# Mutating a helical minibinder against the biofilm protein TabA

The binder covers a surface of TabA, a toxin-antitoxin biofilm protein from Bacillota, made mostly of loops and short helices. Part of it is hydrophobic, with leucine, valine and phenylalanine side chains, and around that patch lie lysines, glutamates and an asparagine. All structures and binding effects described here come from computation, not experiment.

The target sequence, which may be one domain of the protein: MINGNLDGTGIPSCLDDYLKRSIELMKNLDVKSPVGRVMVDGDDFYYTVMEVEVNPISEIKFEMHKKYIDIHYLIKGSENIGIANGRKLGILVPYLDDKDCSFCKDGDSMSIISMEEKDFCVIYPYEAHKPGGMSREFGKIKKAVFKIKI

The 72-residue starting binder: SLSNLSPEEQYWYLALFRESLTPEEQALYNQAKAMYREAVRKGGGKFVDEKDRKLFVRILKKALRMVKKRQQ

Predicted starting complex, target first:
């Protein structure tokens, strides 16, 4: 997991080309960006702009991917994302190949990444995460999720 | 098979499809989601009322049948 903010320092110079391209695309996203999927390089590289309702993180289950790197970018609002090592968690819903997703049982511990506007978070395959966690306030947030196929 | 899953497992299995649901499927998923959240808040993820549990399972099975048929 790697995180940063577009307005701050700490954008890692070691990111590969697709990660760097994701950061450049984020600069064009704002509250007026339409909800929906945008194919940048077919199934190898795309992103989805979404509006989602946040929930207490205790009501969310860990999800895990095997084929894609996620990059979560917060356009508006505040969000908590729970992080755990998915290889150490029990299976709640087995991995479905065509969705590149499984759901995991809670473990003994969890790291929480507090997202503010223009923060991004890179989540690698097998890193279990709970997106859409309530942070400072309830309600809807606007975000983009970039998918990079490995 | 899906029939061997608990109601919670069926709900989260349906959640795998949340970004590709048709409008009818989305309506069923939204109803199931509201019922699931209520169960989590009131009973730690378990339904107190058997009538509610049966309705929840019926909604999930209907949505999952529709999703599976569309993928074939």
């Amino acid at each position: 997991m790697i995180n940063g903010n577009l307005d701050g320092t700490g954008i890692p110079s070691c990111l590969d080309d697709y990660l760097k391209r994701s950061i450049e695309l984020m600069k064009n996203l704002d509250v007026k960006s339409p909800v929906g999927r945008v194919m940048v390089d077919g199934d190898d590289f795309y992103y989805t702009v979404m509006e989602v309702e946040v929930n207490p993180i205790s009501e969310i289950k860990f999800e895990m991917h095997k084929k894609y790197i996620d990059i979560h970018y917060l356009i508006k609002g505040s969000e908590n994302i729970g992080i755990a090592n998915g290889r150490k968690l029990g299976i709640l819903v087995p991995y479905l190949d065509d969705k590149d997703c499984s759901f995991c049982k809670d473990g003994d511990s969890m790291s929480i990444i507090s997202m503010e506007e223009k923060d991004f978070c890179v989540i690698y395959p097998y890193e279990a995460h709970k997106p859409g966690g309530m942070s400072r306030e309830f309600g809807k947030i606007k975000k983009a999720v970039f998918k990079i196929k490995i | 098979s899906l029939s061997n899953l608990s109601p919670e497992e069926q709900y989260w299995y349906l959640a795998l499809f949340r970004e590709s649901l048709t409008p009818e499927e989305q309506a069923l998923y939204n109803q199931a989601k509201a019922m699931y959240r209520e169960a989590v808040r009131k009973g730690g993820g378990k339904f107190v009322d058997e009538k509610d549990r049966k309705l929840f399972v019926r909604i999930l099975k209907k949505a999952l049948r529709m999703v599976k048929k569309r993928q074939q």

In the starting model, binder helix 1 lays Trp12, Tyr13, Ala15, Leu16 and Phe17 across the patch formed by target Leu92, Val93, Leu96, Cys101 and Phe103. Around it, binder Glu8 and Arg18 form salt bridges with target Lys61 and Glu63, respectively, and binder Ser20 hydrogen bonds to target Lys99. Helix 2 brings Arg37, Val40 and Arg41 up to target Glu59, with Arg37 also reaching target Asn55.

Each trial mutates the current lead, meaning the best design so far, and is compared with it. Both chains have an Arg37, so watch which one is meant.

## Target Glu59 and Phe103

Trial 1 is R41D, and when it is modeled, the complex is destabilized. Arg41, on binder helix 2, lies against target Glu59, whereas aspartate makes no lasting contact. Binder Arg37 picks up some packing with target Asn55, but the starting design stays ahead. A short, negative side chain is probably a poor replacement for a long, positive one beside a glutamate.

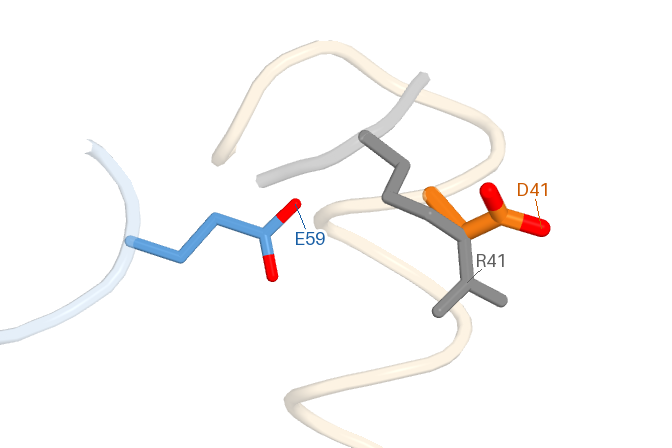
R41D beside target Glu59, with the old side chain in gray, the new one in orange and target residues in blue, as in all the close-ups. Throughout, dashed lines are the polar contacts of just the one model drawn; a bond that most other predictions lack is treated as absent in the text.

In trial 2, the A15V variant, the predicted interaction with the target is strengthened. Position 15 on helix 1 touches target Phe103 both before and after. Valine adds two methyl groups, which plausibly fill the space against the aromatic ring better than alanine can. A15V is carried forward, and this variant becomes the current lead.

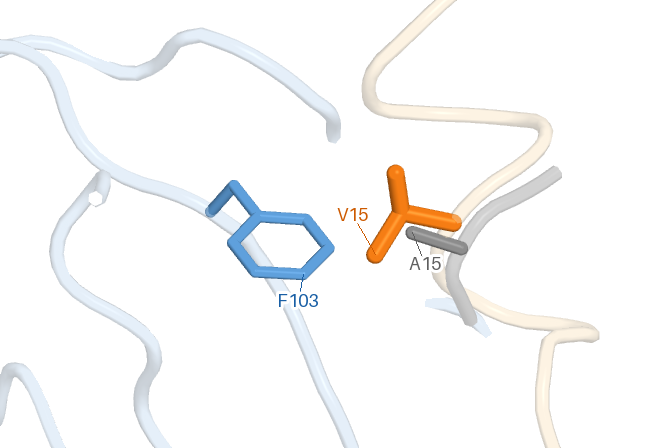
A15V next to target Phe103.

## Helix 1, the following loop and the target's lysines

Trial 3 applies F17H and E19D, and predicted binding should weaken sharply. Phe17, at the end of binder helix 1, rests on target Leu96 and Lys99, but histidine keeps only the lysine. In the following loop, Glu19 grazes target Arg37, and the shorter aspartate has no stable partner. New packing appears between binder Tyr13 and target Leu96, and between binder Arg37 and target Glu59, without making up the difference. Losing a hydrophobic ring beside a leucine is a reasonable suspect, though either mutation could contribute.

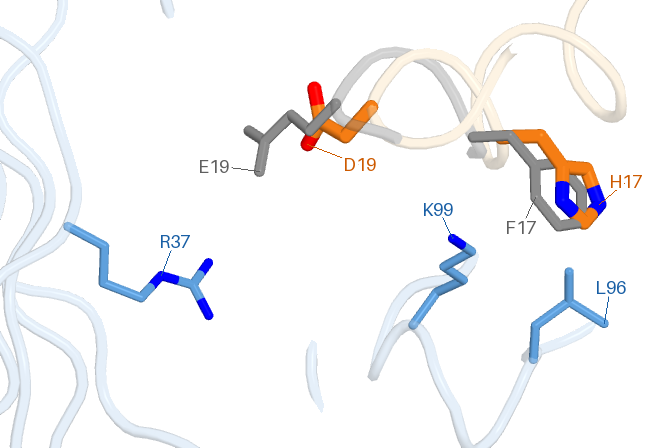
F17H and E19D with target Arg37, Leu96 and Lys99.

When E9D and E19R are modeled together in trial 4, the complex is strongly destabilized. In the current lead, Glu9 on helix 1 only brushes target Leu92 and Val93, and Glu19 only brushes target Arg37. The variant cannot be placed reliably on the target, so there are no new contacts to interpret. An arginine at 19 might repel the target's arginine, but such light original contacts do little to explain so large a loss.

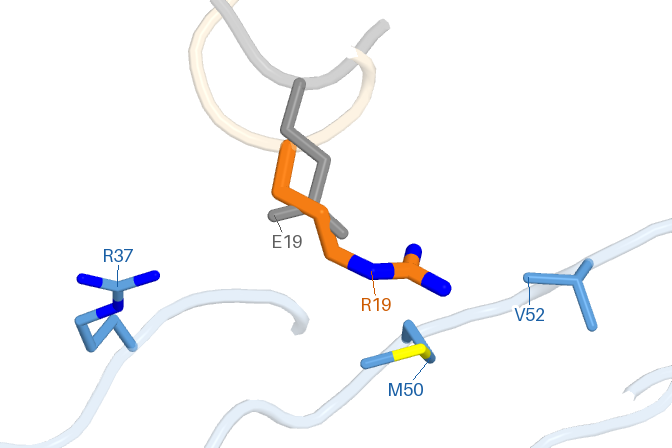
E19R with target Arg37, Met50 and Val52.

In the E8K variant of trial 5, the predicted interaction is weakened. Glu8, early in helix 1, forms a salt bridge with target Lys61, and the mutation replaces that pairing with two positive charges close together. The salt bridge from binder Arg37 to target Glu59 also disappears. Since this is a single mutation, it is good evidence that the charge at position 8 matters in the model.

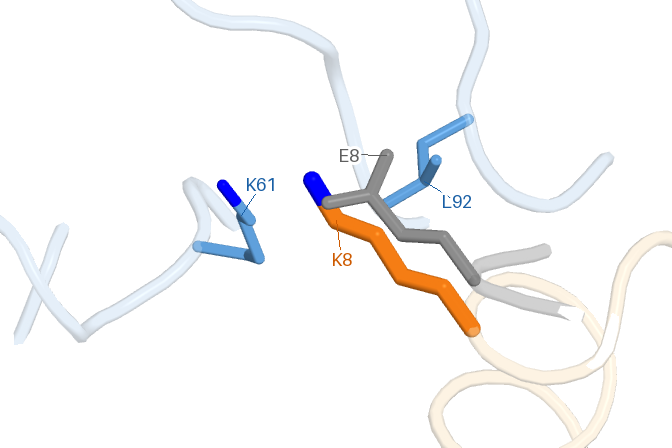
E8K near target Lys61 and Leu92.

Trial 6 applies Q71Y, and modeled binding should persist about unchanged. Gln71, at the end of binder helix 3, makes only glancing contact with target Asp98. Tyrosine lies along target Lys99 and hydrogen bonds to it. That looks like a gain, but perhaps contacts at a mobile chain end are worth little. The current lead keeps Gln71.

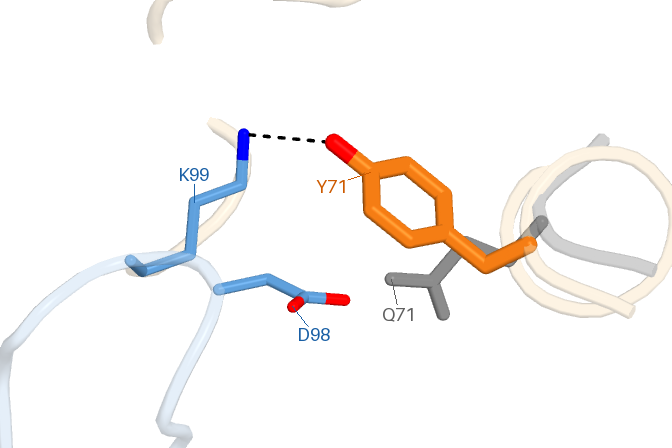
Q71Y with target Asp98 and Lys99.

## The hydrophobic patch under helix 1

When V15M is modeled in trial 7, the complex is destabilized. Methionine sits against target Phe103 just as valine does, so the contacts alone do not explain the result. With valine ahead of both alanine and methionine, the likely reading is that this spot suits a compact hydrophobic group with more bulk than a methyl. A long, flexible chain also gives up more freedom when it settles into place.

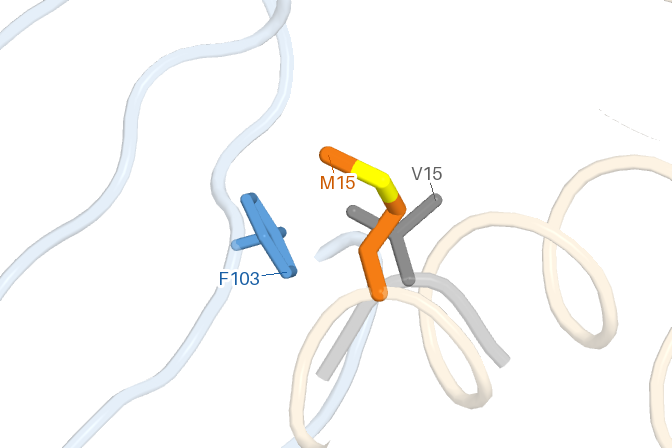
V15M against target Phe103.

Trial 8 combines S1G and F17S, and in this variant the predicted interaction is weakened. The binder also adopts a different pose. Its Ser1 has no persistent contact in the current lead, while Gly1 just reaches target Leu92. Phe17's packing with target Leu96 and Lys99 is gone, and Ser17 lightly touches target Glu53 instead. Removing the ring may let the binder shift, although the effect of S1G cannot be separated out.

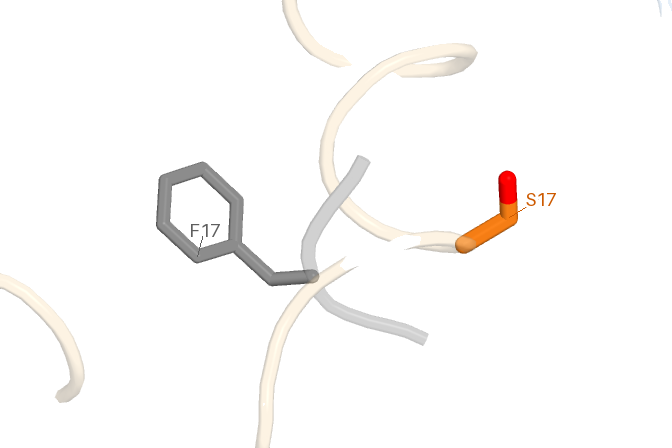
F17S, with the old binder laid onto the new pose and no target residue near enough to draw.

With E9W and L16E applied in trial 9, predicted binding should weaken greatly. No trustworthy pose emerges. In the current lead, binder Leu16 sits in the middle of the patch, among target Val93, Leu96, Cys101 and Phe103. A glutamate there would have to shed water and bury its charge against nonpolar groups, which is the likeliest problem. The bulky tryptophan replacing Glu9, at the edge near target Leu92 and Val93, may add to it.

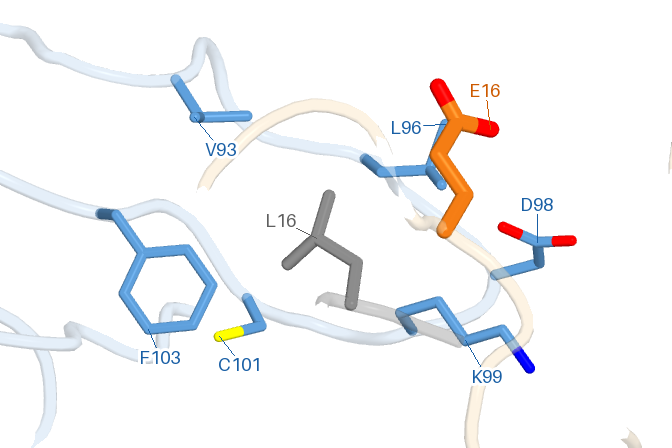
L16E, with the variant laid onto the earlier design's pose, among target Val93, Leu96, Asp98, Lys99, Cys101 and Phe103.

When Y13W and F17Q are modeled in trial 10, the complex is destabilized. Tryptophan at 13 keeps the tyrosine's contact with target Val93 and extends to Leu96, but glutamine at 17 only skims target Leu96 and Lys99. Binder Trp12 also loses the contact it makes with target Ile60 in the current lead, and binder Arg18 loses its salt bridge to target Glu63. Histidine, serine and glutamine at 17 have each come with a predicted loss, which argues for phenylalanine, though none is tested alone.

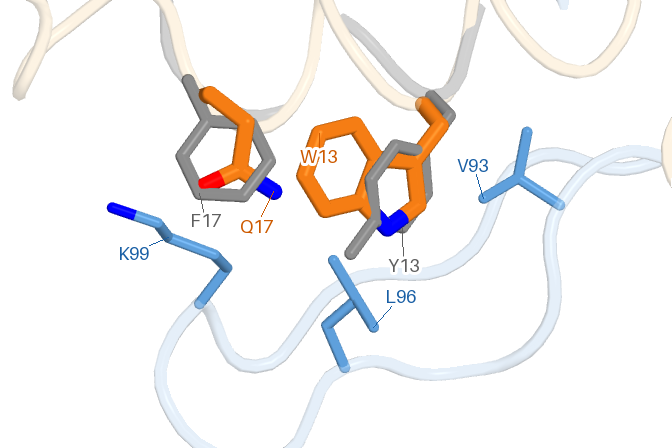
Y13W and F17Q with target Val93, Leu96 and Lys99.

In trial 11, the variant carrying W12D and S20Y, the predicted interaction is much weaker. The model finds no convincing way to dock it. In the current lead, the broad ring of binder Trp12 spans target Ile60, Lys61, Leu92 and Phe103, a surface that a small, charged aspartate could hardly cover. Tyrosine at 20 would also disturb the serine's hydrogen bond to target Lys99, so both mutations are plausible causes.

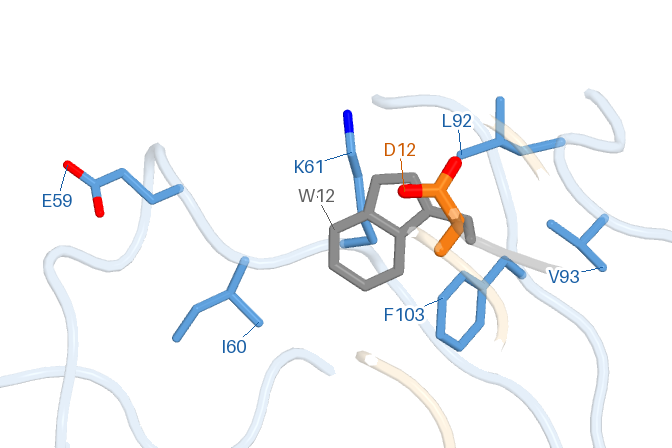
W12D with target Glu59, Ile60, Lys61, Leu92, Val93 and Phe103.

Trial 12 applies E8N and L16A, and modeled binding should weaken. The neutral asparagine gives up the salt bridge to target Lys61 and only grazes target Leu92. Alanine trades Leu16's close packing for faint contact with target Leu96, Lys99 and Phe103, while binder Tyr13 gains contact with Leu96. Each mutation removes something that looks useful, so the loss cannot be assigned to just one.

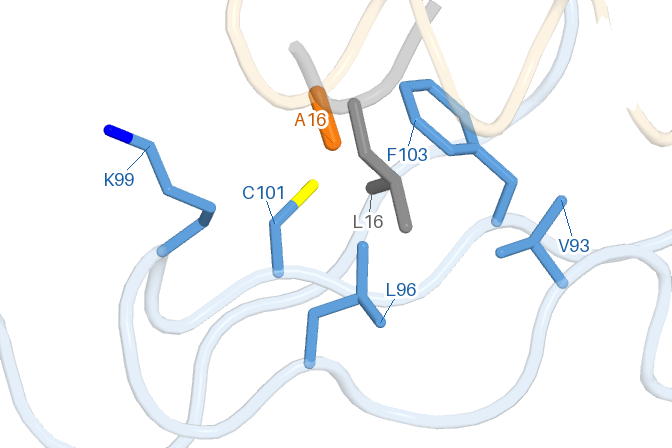
L16A among target Val93, Leu96, Lys99, Cys101 and Phe103.

## The target stretch from Asn55 to Lys61, and neighboring Phe103

When E19D and R37H are modeled in trial 13, the complex is strongly stabilized. Asp19 gives up the glutamate's slight contact with target Arg37. On helix 2, binder Arg37 has a hydrogen bond to target Asn55 and a salt bridge to Glu59, whereas histidine nestles against both residues and hydrogen bonds to Glu59. A compact ring may fit here more snugly than a flexible arginine. That makes R37H the tempting explanation, but it is never tested alone, and E19D otherwise appears only alongside F17H. Both mutations are carried forward, joining A15V in the current lead.

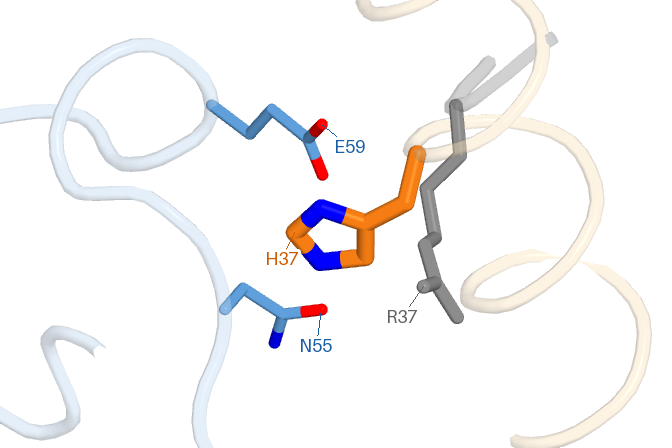
R37H with target Asn55 and Glu59.

In trial 14, the E8D and K33E variant, the predicted interaction is greatly weakened. Aspartate keeps the negative charge at 8 but is one methylene shorter, and the salt bridge to target Lys61 is lost. Lys33, on binder helix 2, lightly touches target Glu53 and Asn55, while glutamate makes no lasting contact and might be repelled by Glu53. Reach appears to matter at position 8 as well as charge, though the charge reversal at 33 may share the blame.

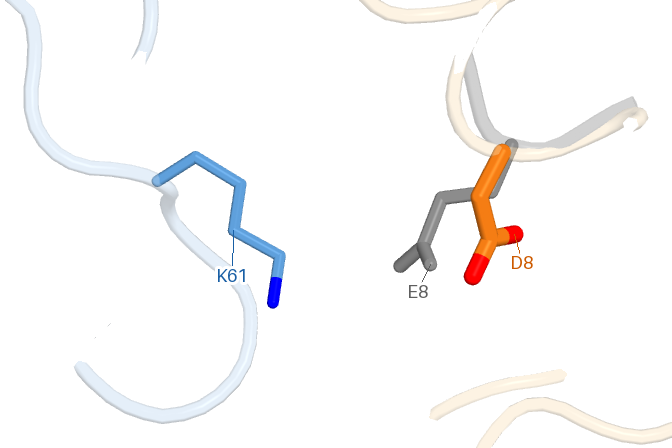
E8D near target Lys61.

Trial 15 applies R41E, and predicted binding should weaken. In the current lead, binder Arg41 both lies against target Glu59 and forms a salt bridge with it. The mutation instead puts two negative charges side by side. Aspartate and glutamate at 41 each lose as single mutations, which suggests that the trouble is charge more than length.

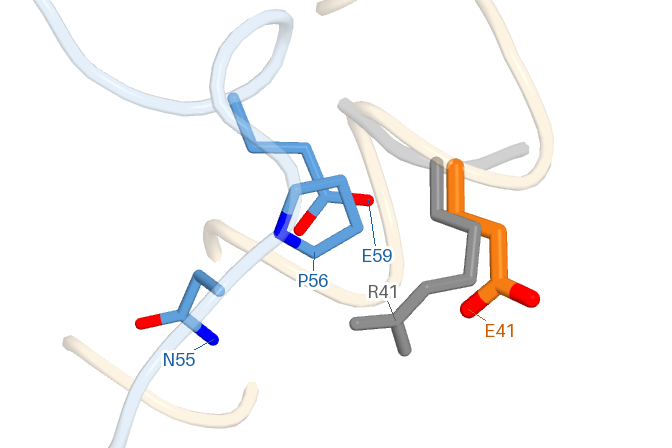
R41E with target Asn55, Pro56 and Glu59.

When E8A and V15F are modeled in trial 16, the complex is severely destabilized, and its pose is left uncertain. Alanine cannot form Glu8's salt bridge to target Lys61, and phenylalanine may be too large for the space valine occupies against target Phe103. Crowding would fit the methionine result, but this pair of mutations cannot establish it.

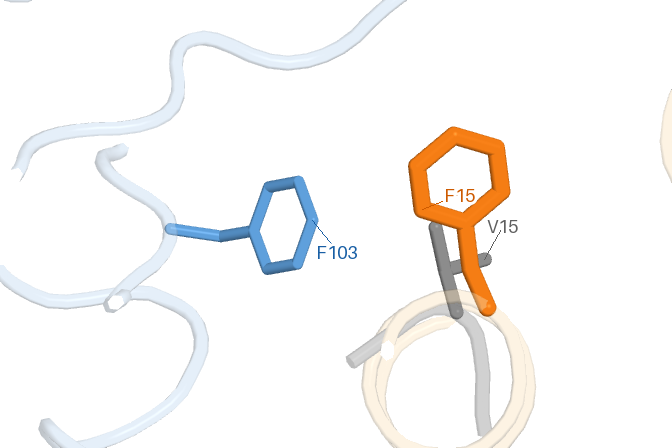
V15F next to target Phe103.

## What TabA wants from a binder

The best design overall comes from trial 13 and carries A15V, E19D and R37H. It is predicted to bind far better than the starting design, with a confidently modeled interface.

Its sequence: SLSNLSPEEQYWYLVLFRDSLTPEEQALYNQAKAMYHEAVRKGGGKFVDEKDRKLFVRILKKALRMVKKRQQ

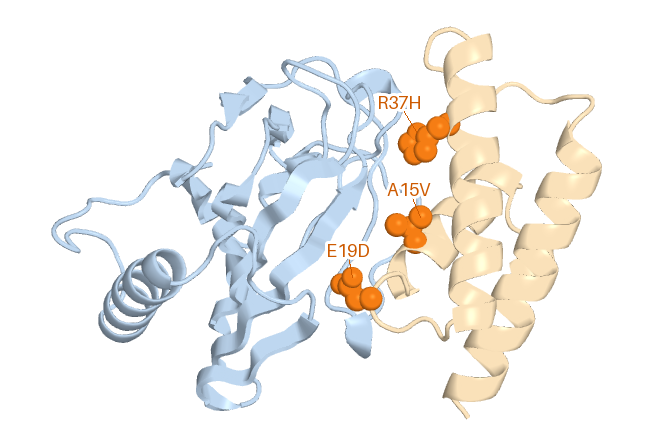
The whole final complex, with the target in pale blue, the binder in pale orange and side chains that differ from the start as orange spheres.

The predictions favor a hydrophobic face on helix 1. That means a broad aromatic at 12 over target Ile60, Lys61, Leu92 and Phe103, leucine at 16 in the center of the patch, and phenylalanine at 17 against target Leu96 and Lys99, with Tyr13 covering target Val93. The evidence for these comes from contacts and paired mutations. Position 15 is tested more directly, and a compact valine against target Phe103 beats both alanine and methionine.

Around that face, the predictions favor complementary charges with enough reach, especially Glu8 for target Lys61 and Arg41 for target Glu59. The best model also keeps Arg18 paired with target Glu63, Ser20 bonded to target Lys99 and Val40 against target Glu59. Histidine at 37, contacting target Asn55 and Glu59, is favored in combination with Asp19.

They disfavor a positive charge at 8 and acids at 41, and less directly, small or polar replacements at 12, 16 and 17. An added contact is not enough by itself, as the tyrosine at the tip of helix 3 brings no clear predicted benefit.